Client: Which surface of the target does this minibinder cover? The target is a DUF4031 domain-containing protein from Burkholderia, and the binder has 93 residues.

Target sequence: MTVYVDDMYLRTIGELKTRSGRVYKMSHLIADTSEELLAMVREIGTNPKWIQHAGTRDEHYDIAISKRATAIAAGTVAITFEQCGPMNKRRKVTGSLGSPADAVEWLEQFVANRRAAREAAKPVVGETS

Starting binder: NEYPDFDFEELPNFNIALFYFLDQINDFMWQFLKLRDMVLKGDEDDKVYGLSPYEQIEALADYVERFLEENEEFAEPFYEFLEDIERFLEEHQ

Folding the sequences together gives this model.
Amino acid sequence: MTVYVDDMYLRTIGELKTRSGRVYKMSHLIADTSEELLAMVREIGTNPKWIQHAGTRDEHYDIAISKRATAIAAGTVAITFEQCGPMNKRRKVTGSLGSPADAVEWLEQFVANRRAAREAAKPVVGETS
Amino acid sequence: NEYPDFDFEELPNFNIALFYFLDQINDFMWQFLKLRDMVLKGDEDDKVYGLSPYEQIEALADYVERFLEENEEFAEPFYEFLEDIERFLEEHQ
């Protein structure tokens, strides 16, 4: 199972205010594949049309706290808001969300490796070496 | 379909807090572009929790404003994005 849901609902940025003044507390639902994501969305009763960034490596759903609870009961793995962004970047770079536990460390290492590669590519002692 | 994609690995001083800020800003910009296109095409039937695309842009403006206020150390360049959203809302009200 590779479906994850974060805890954005704990943050003010996770609030969705409706016309009636009701506030929904939202979280991100993500998966390795569109098929896994859609299957969970259908199971929890979220409208498939609400997909964000459809067809990209950033695709996800925003789901209310009640749907979050339903998704977890159906096997979705809870992650943190801090893990979600790095996991999405890892999917964009590598094709896979990977493990939540090392997502932040992966991102830090990915950036460090890219910087080291840039430094190694710089000319030594001037121009043509 | 051109949209911002921040290249964090090119920054001389990578900062994980800046990553989270820019990642969220990128998501807001994508949402605005999608919703703006829906409003411009007259596709007002795709409601989310009873909100039309126009009303979703109103909610997005509120999200962006609060996010910028909560992240003042990075926010200054992005108040122009908020102004763009507000201008769009005024023009299509």
């Amino acid at each position: 199972m590779t479906v994850y849901v974060d805890d954005m609902y704990l943050r003010t940025i996770g609030e969705l205010k409706t016309r009636s003044g009701r506030v929904y507390k939202m979280s991100h639902l993500i998966a390795d594949t569109s098929e896994e994501l859609l299957a969970m969305v259908r199971e929890i009763g979220t409208n498939p049309k609400w997909i964000q960034h459809a067809g990209t490596r950033d695709e996800h759903y925003d789901i209310a706290i009640s749907k979050r609870a339903t998704a977890i009961a159906a096997g979705t793995v809870a992650i943190t808001f801090e893990q979600c962004g790095p996991m999405n970047k890892r999917r964009k770079v590598t094709g896979s969300l990977g493990s939540p536990a090392d997502a932040v460390e992966w991102l830090e290492q990915f950036v460090a490796n890219r910087r080291a590669a840039r430094e190694a590519a710089k000319p030594v002692v001037g121009e043509t070496s | 379909n051109e949209y911002p994609d921040f290249d964090f690995e090119e920054l001389p001083n990578f900062n994980i807090a800046l990553f989270y800020f820019l990642d969220q800003i990128n998501d807001f910009m994508w949402q605005f572009l999608k919703l703006r296109d829906m409003v411009l095409k007259g596709d007002e039937d795709d409601k989310v929790y009873g909100l039309s695309p126009y009303e979703q842009i109103e909610a997005l403006a509120d999200y962006v404003e609060r996010f910028l206020e909560e992240n003042e150390e990075f926010a200054e360049p992005f108040y122009e994005f908020l102004e763009d959203i507000e201008r769009f809302l005024e023009e299509h009200q």

Consultant: It covers a helical patch bearing lysines and arginines, some partly hydrophobic strands, and neighbouring loops. All structures here are computer models, and every effect on binding is predicted from them rather than measured.

Client: Is a binder with aspartate in place of Pro12 and threonine in place of Gln31 expected to keep, gain or lose binding?

Consultant: It is likely to lose a great deal. Originally, Pro12 only grazes target Arg115, and Gln31 target Gln52. The variant cannot be placed reliably on the target, and those faint contacts don't explain why. The start remains the incumbent, our best design so far.

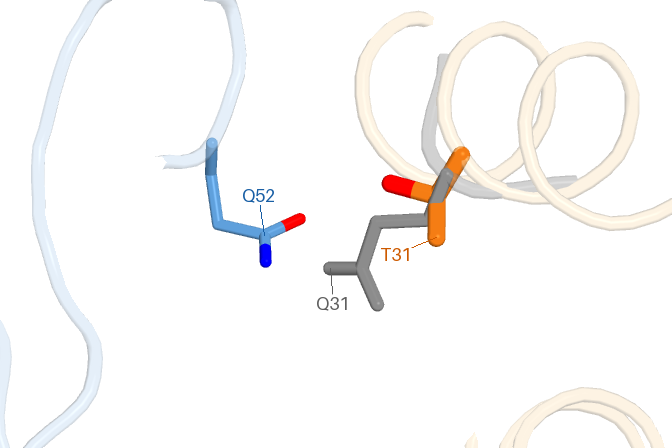
Threonine in place of Gln31 near target Gln52, overlaid on the earlier pose, with the old side chain gray, the new orange and the target's residues blue. Here and below, any dashes link polar atoms that lie close in one sampled model; some don't hold up in repeat predictions, and the text doesn't count them.

Client: Does the design with threonine in place of Phe19 bind less well than the incumbent?

Consultant: Yes, far less well, by prediction. Phe19, on the binder's first helix, lies against target Gly85, Pro86, Lys89 and Leu107. With threonine, no dependable binding arrangement emerges, probably because a small polar side chain cannot cover that patch as the ring does.

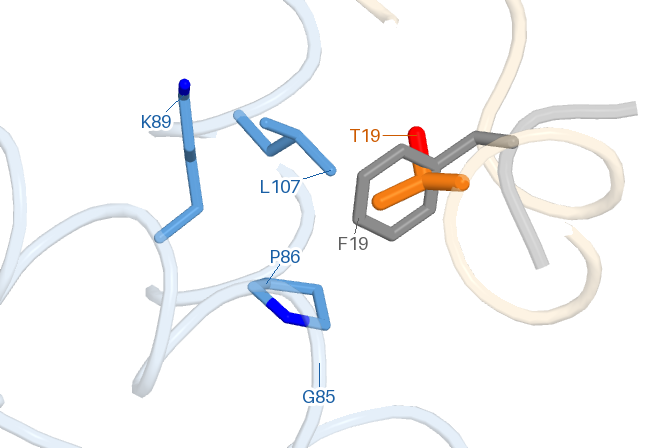
Threonine in place of Phe19, with target Gly85, Pro86, Lys89 and Leu107.

Client: Is glutamate in place of Asp46 likely to hurt the interaction?

Consultant: No, it is expected to stay about the same. This loop aspartate brushes target Lys49 and Trp50, while glutamate brushes only the lysine. Lengthening a marginal side chain of the same charge seems to matter little, and the incumbent stands.

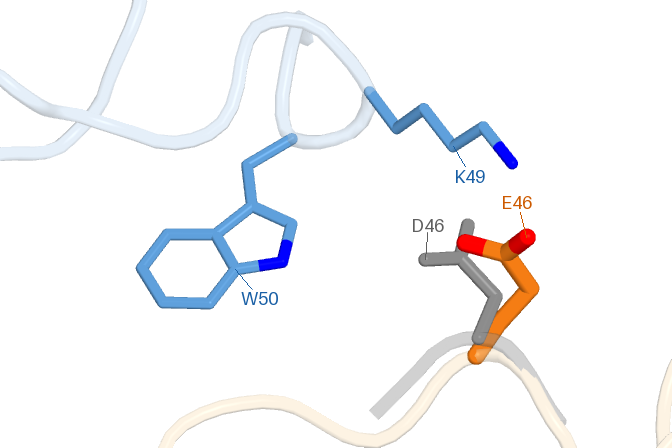
Glutamate in place of Asp46, with target Lys49 and Trp50.

Client: Does glutamine in place of Val48 favour or disfavour binding?

Consultant: It favours binding in the models, and this design becomes the incumbent. Both loop residues rest on target Trp50, though the longer, polar glutamine may suit its surroundings better. Elsewhere, binder Ile16 gains contact with target Glu108, and binder Arg66 hydrogen-bonds to the backbone of target Glu15.

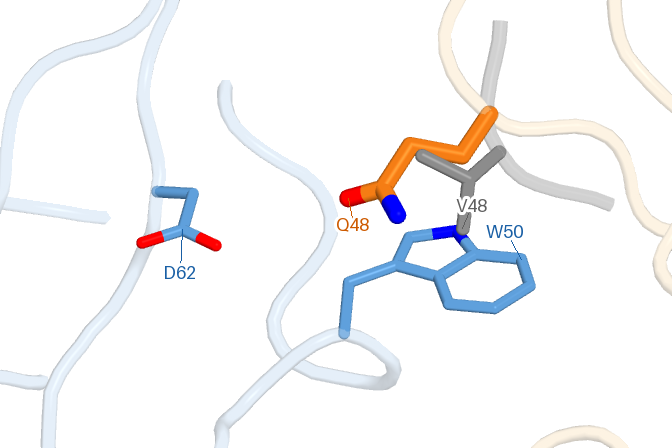
Glutamine in place of Val48, with target Trp50 and Asp62.

Client: What consequence do histidine in place of Trp30 and phenylalanine in place of Tyr49 have?

Consultant: Predicted binding becomes stronger, so both carry forward. On the first helix, tryptophan leans on target His53; histidine also reaches target Gln52 and hydrogen-bonds to the His53 backbone. In the loop, phenylalanine keeps tyrosine's contacts with target Tyr24 and Met26 and adds Leu16, a greasy patch that may have no use for a hydroxyl. Either mutation could be responsible.

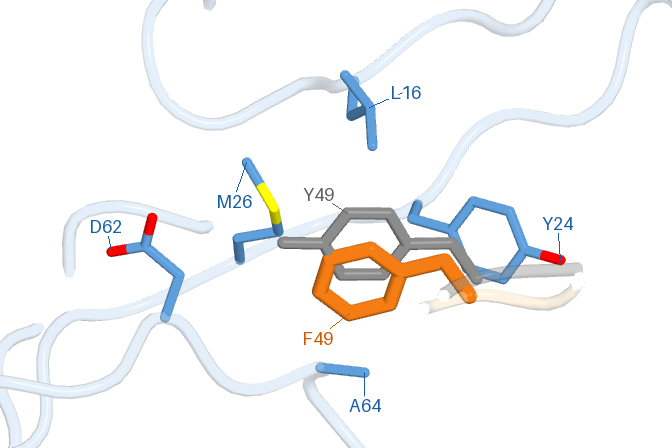
Phenylalanine in place of Tyr49, with target Leu16, Tyr24, Met26, Asp62 and Ala64.

Client: What's the likely effect of tyrosine in place of Leu11?

Consultant: A predicted gain in binding, giving a new incumbent. The loop leucine has no lasting contact, whereas tyrosine makes a backbone hydrogen bond with target Arg118. Nearby, binder Asn13 and Phe14 gain contacts with target Arg115, although binder Glu10 loses its salt bridge to target Arg114. The benefit may come from how the whole loop settles.

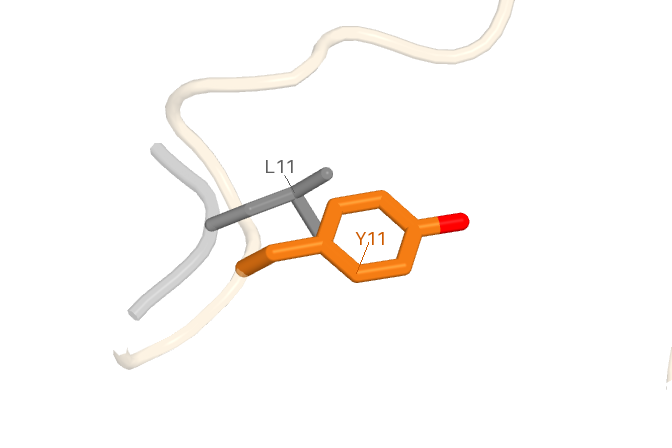
Tyrosine in place of Leu11, with no target residue near enough to draw.

Client: With histidine in place of Phe14, proline in place of Asp23 and glutamate in place of Asp46, should binding hold, rise or fall?

Consultant: It is expected to fall, so none is kept. Phe14 nestles against target Val111, Arg114, Arg115 and Arg118, a patch that histidine hardly reaches. Proline removes a like-charge encounter with target Asp58 but may strain the first helix. Glutamate preserves the salt bridge to target Lys49 and is about neutral when tried alone, so suspicion falls on the other two.

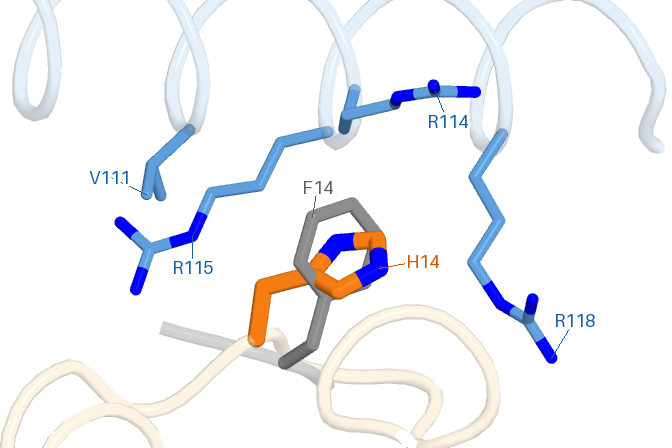
Histidine in place of Phe14, with target Val111, Arg114, Arg115 and Arg118.

Client: Does asparagine in place of Tyr20 leave a weaker binder than the incumbent?

Consultant: Yes, a far weaker one is predicted. From the first helix, tyrosine covers target Glu82 and Pro86 and hydrogen-bonds to the Glu82 backbone. Asparagine, presumably too short, only skims them. Binder Glu9 also loses its salt bridge to target Lys89.

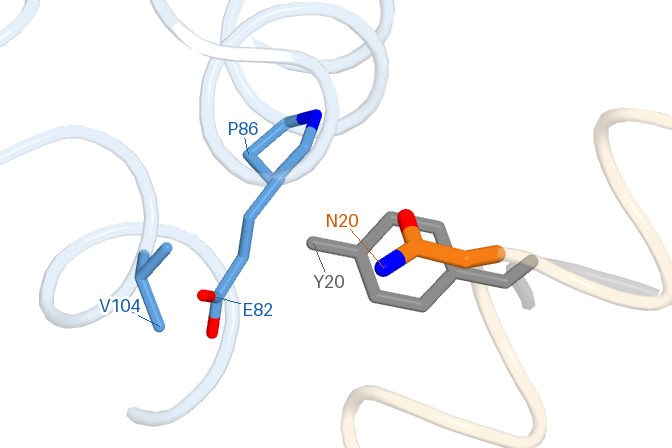
Asparagine in place of Tyr20, with target Glu82, Pro86 and Val104.

Client: Would aspartate in place of Glu9, asparagine in place of Asp27 and methionine in place of Leu51 hurt the interaction?

Consultant: No, they are predicted to help, and all enter the incumbent. On the first helix, asparagine keeps a hydrogen bond to target His53, loses one to His60, and removes a negative charge beside target Asp62. In the loops, aspartate holds the salt bridge to target Arg114 but not Lys89, and methionine touches target Leu16 and Thr18 as leucine does. Relief of repulsion is a plausible cause, but it isn't isolated.

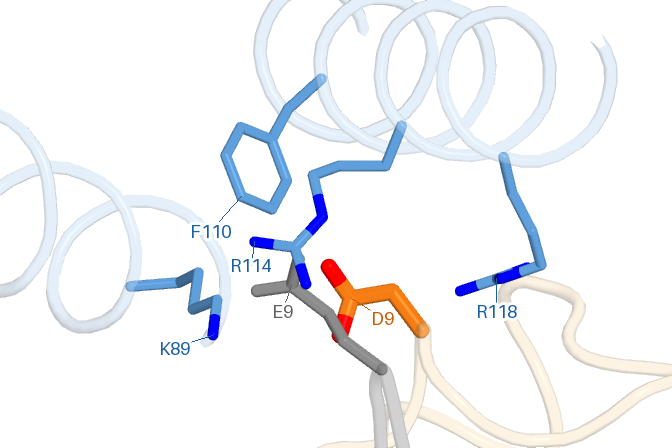
Aspartate in place of Glu9, with target Lys89, Phe110, Arg114 and Arg118.

Client: Comment on whether glutamate in place of Asp9, with arginine in place of Tyr63, favours or disfavours binding.

Consultant: The pair favours modelled binding and is carried forward. The longer glutamate recovers the salt bridge to target Lys89 and contact with Phe110. On the second helix, arginine retains tyrosine's hydrogen bond to the backbone of target Ile13 and its contact with Leu16, but gives up packing against Ile13 and Met26. The credit cannot be divided.

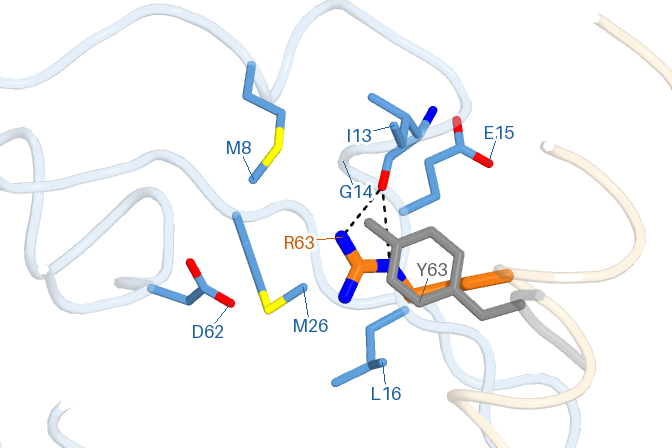
Arginine in place of Tyr63, with target residues including Ile13, Glu15, Leu16 and Met26.

Client: What happens to binding with arginine in place of Lys34 and tyrosine in place of Asp46?

Consultant: It is computed to weaken, so the incumbent stays. Arginine, on the first helix, repeats lysine's hydrogen bonds to the backbone of target Lys49 and Ile51. Tyrosine touches target Lys49 and Trp50 but forfeits the salt bridge, and binder Met38 loses contact with that tryptophan. Those losses may outweigh the new packing.

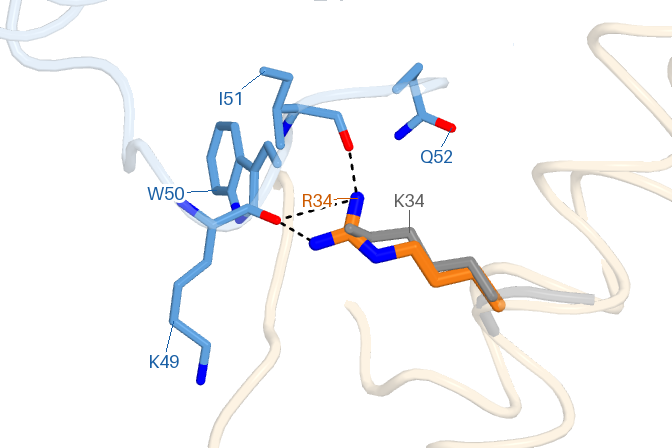
Arginine in place of Lys34, with target Lys49, Trp50, Ile51 and Gln52.

Client: What's the likely effect of glutamine in place of Pro12 and histidine in place of Met51?

Consultant: A large predicted loss. In the incumbent, Pro12 makes a backbone hydrogen bond with target Arg118, and Met51 rests on target Leu16 and Thr18. The variant finds no convincing placement. Proline may brace its loop, since both designs replacing it fare this way, but each carries another mutation.

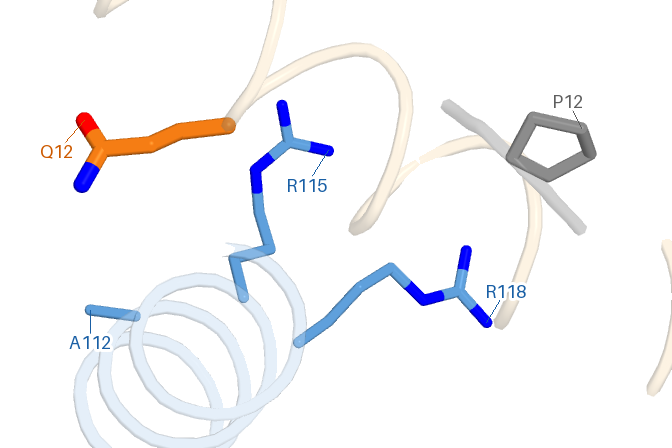
Glutamine in place of Pro12, overlaid on the earlier pose, with target Ala112, Arg115 and Arg118.

Client: Is the design with alanine in place of Glu9 expected to keep, gain or lose binding?

Consultant: It is expected to lose binding. Alanine still touches target Arg114 but cannot make glutamate's salt bridges to that residue and Lys89. Binder Asp7 picks up a bridge to the arginine, apparently without making up the difference.

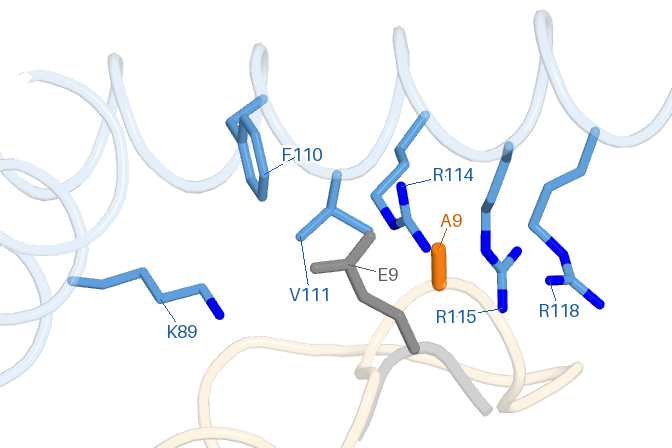
Alanine in place of Glu9, with target residues including Lys89, Phe110, Arg114 and Arg118.

Client: With tryptophan in place of Phe19, glutamate in place of Asp46 and valine in place of Gln48, does the design bind less well?

Consultant: Yes, far less well in the models. Tryptophan keeps phenylalanine's contacts with target Gly85, Pro86 and Leu107 but loses Lys89, and binder Glu9 and Phe14 lose interactions with target Arg114. Glutamate still pairs with target Lys49, and valine still meets Trp50. The bulkier ring may shift the binder, though valine also undoes an earlier gain.

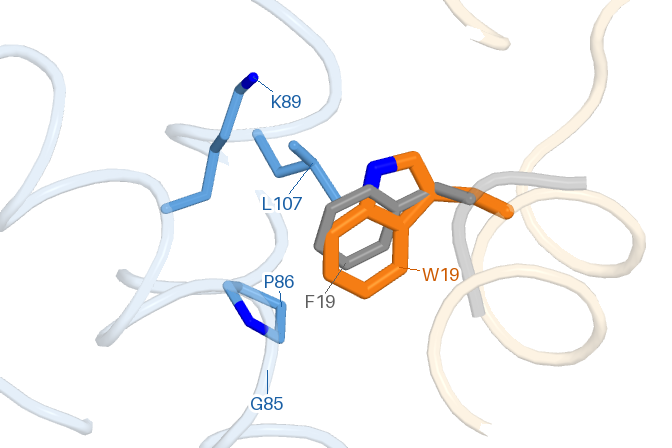
Tryptophan in place of Phe19, with target Gly85, Pro86, Lys89 and Leu107.

Client: Is leucine in place of Phe28 likely to hurt?

Consultant: No, predicted binding is about the same, so the incumbent is retained. Both side chains reach from the first helix to target Ile13, suggesting that a hydrophobic contact suffices here without a ring.

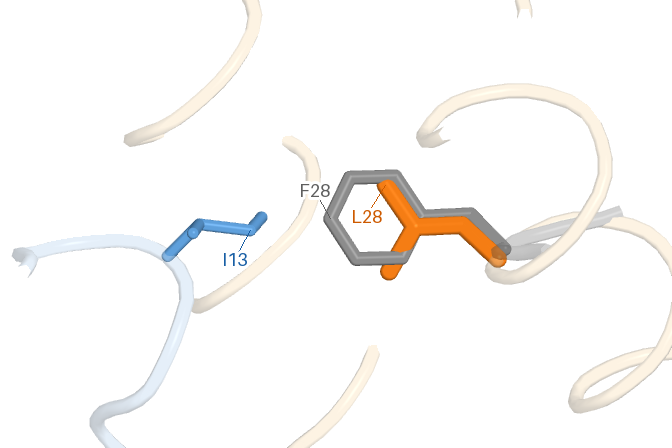
Leucine in place of Phe28, with target Ile13.

Client: Do aspartate in place of Glu9 and tryptophan in place of Phe67 favour or disfavour binding?

Consultant: Together they are predicted to do neither, and they aren't adopted. Aspartate again keeps the bridge to target Arg114 and drops the one to Lys89. On the second helix, tryptophan meets target Ile13 just as phenylalanine does. Both may be tolerated, or their effects may cancel.

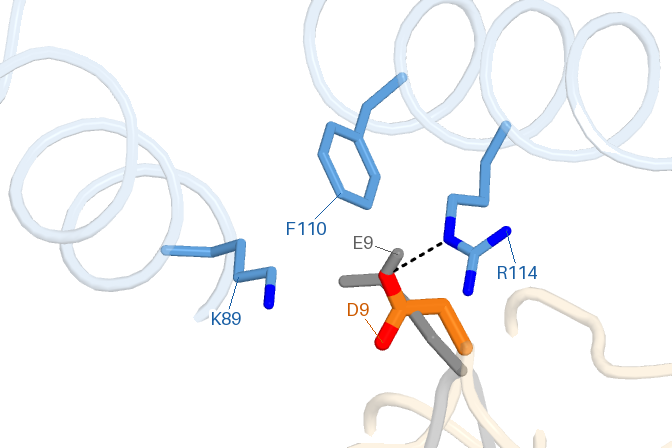
Aspartate in place of Glu9, with target Lys89, Phe110 and Arg114.

Client: Which design comes out best overall?

Consultant: The one carrying Tyr11, Asn27, His30, Gln48, Phe49, Met51 and Arg63, with Glu9 restored. Its predicted binding is far better than the start's, and its interface is modelled with confidence.

Its sequence: NEYPDFDFEEYPNFNIALFYFLDQINNFMHQFLKLRDMVLKGDEDDKQFGMSPYEQIEALADRVERFLEENEEFAEPFYEFLEDIERFLEEHQ

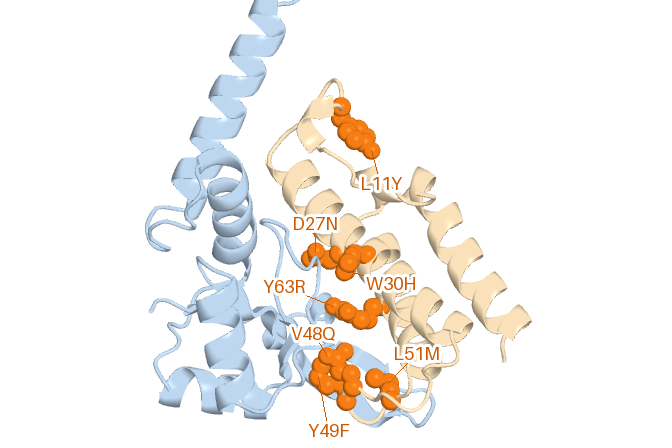
The whole final complex, with the target pale blue, the binder pale orange and side chains that differ from the start as orange spheres.

Client: So what does this target want from a binder?

Consultant: The predictions most clearly favour the binder's Phe19 and Tyr20, aromatic rings on the patch around target Pro86, and an acid at binder position 9 facing target Arg114. Single mutations also support Tyr11 and Gln48, while position 28 accepts either phenylalanine or leucine.

Combined mutations give less certain support to the binder's Pro12 and Phe14 beside the target's arginines, Asn27 and His30 as hydrogen-bonding partners for target His53, and hydrophobic Phe49 and Met51 on the strands. The same caution applies to Arg63 and to an acid at 46 facing target Lys49.

The models advise against small polar residues at binder positions 19 and 20, and against removing the charge at 9. More tentatively, they discourage enlarging Phe19, replacing Pro12 or putting proline into the first helix.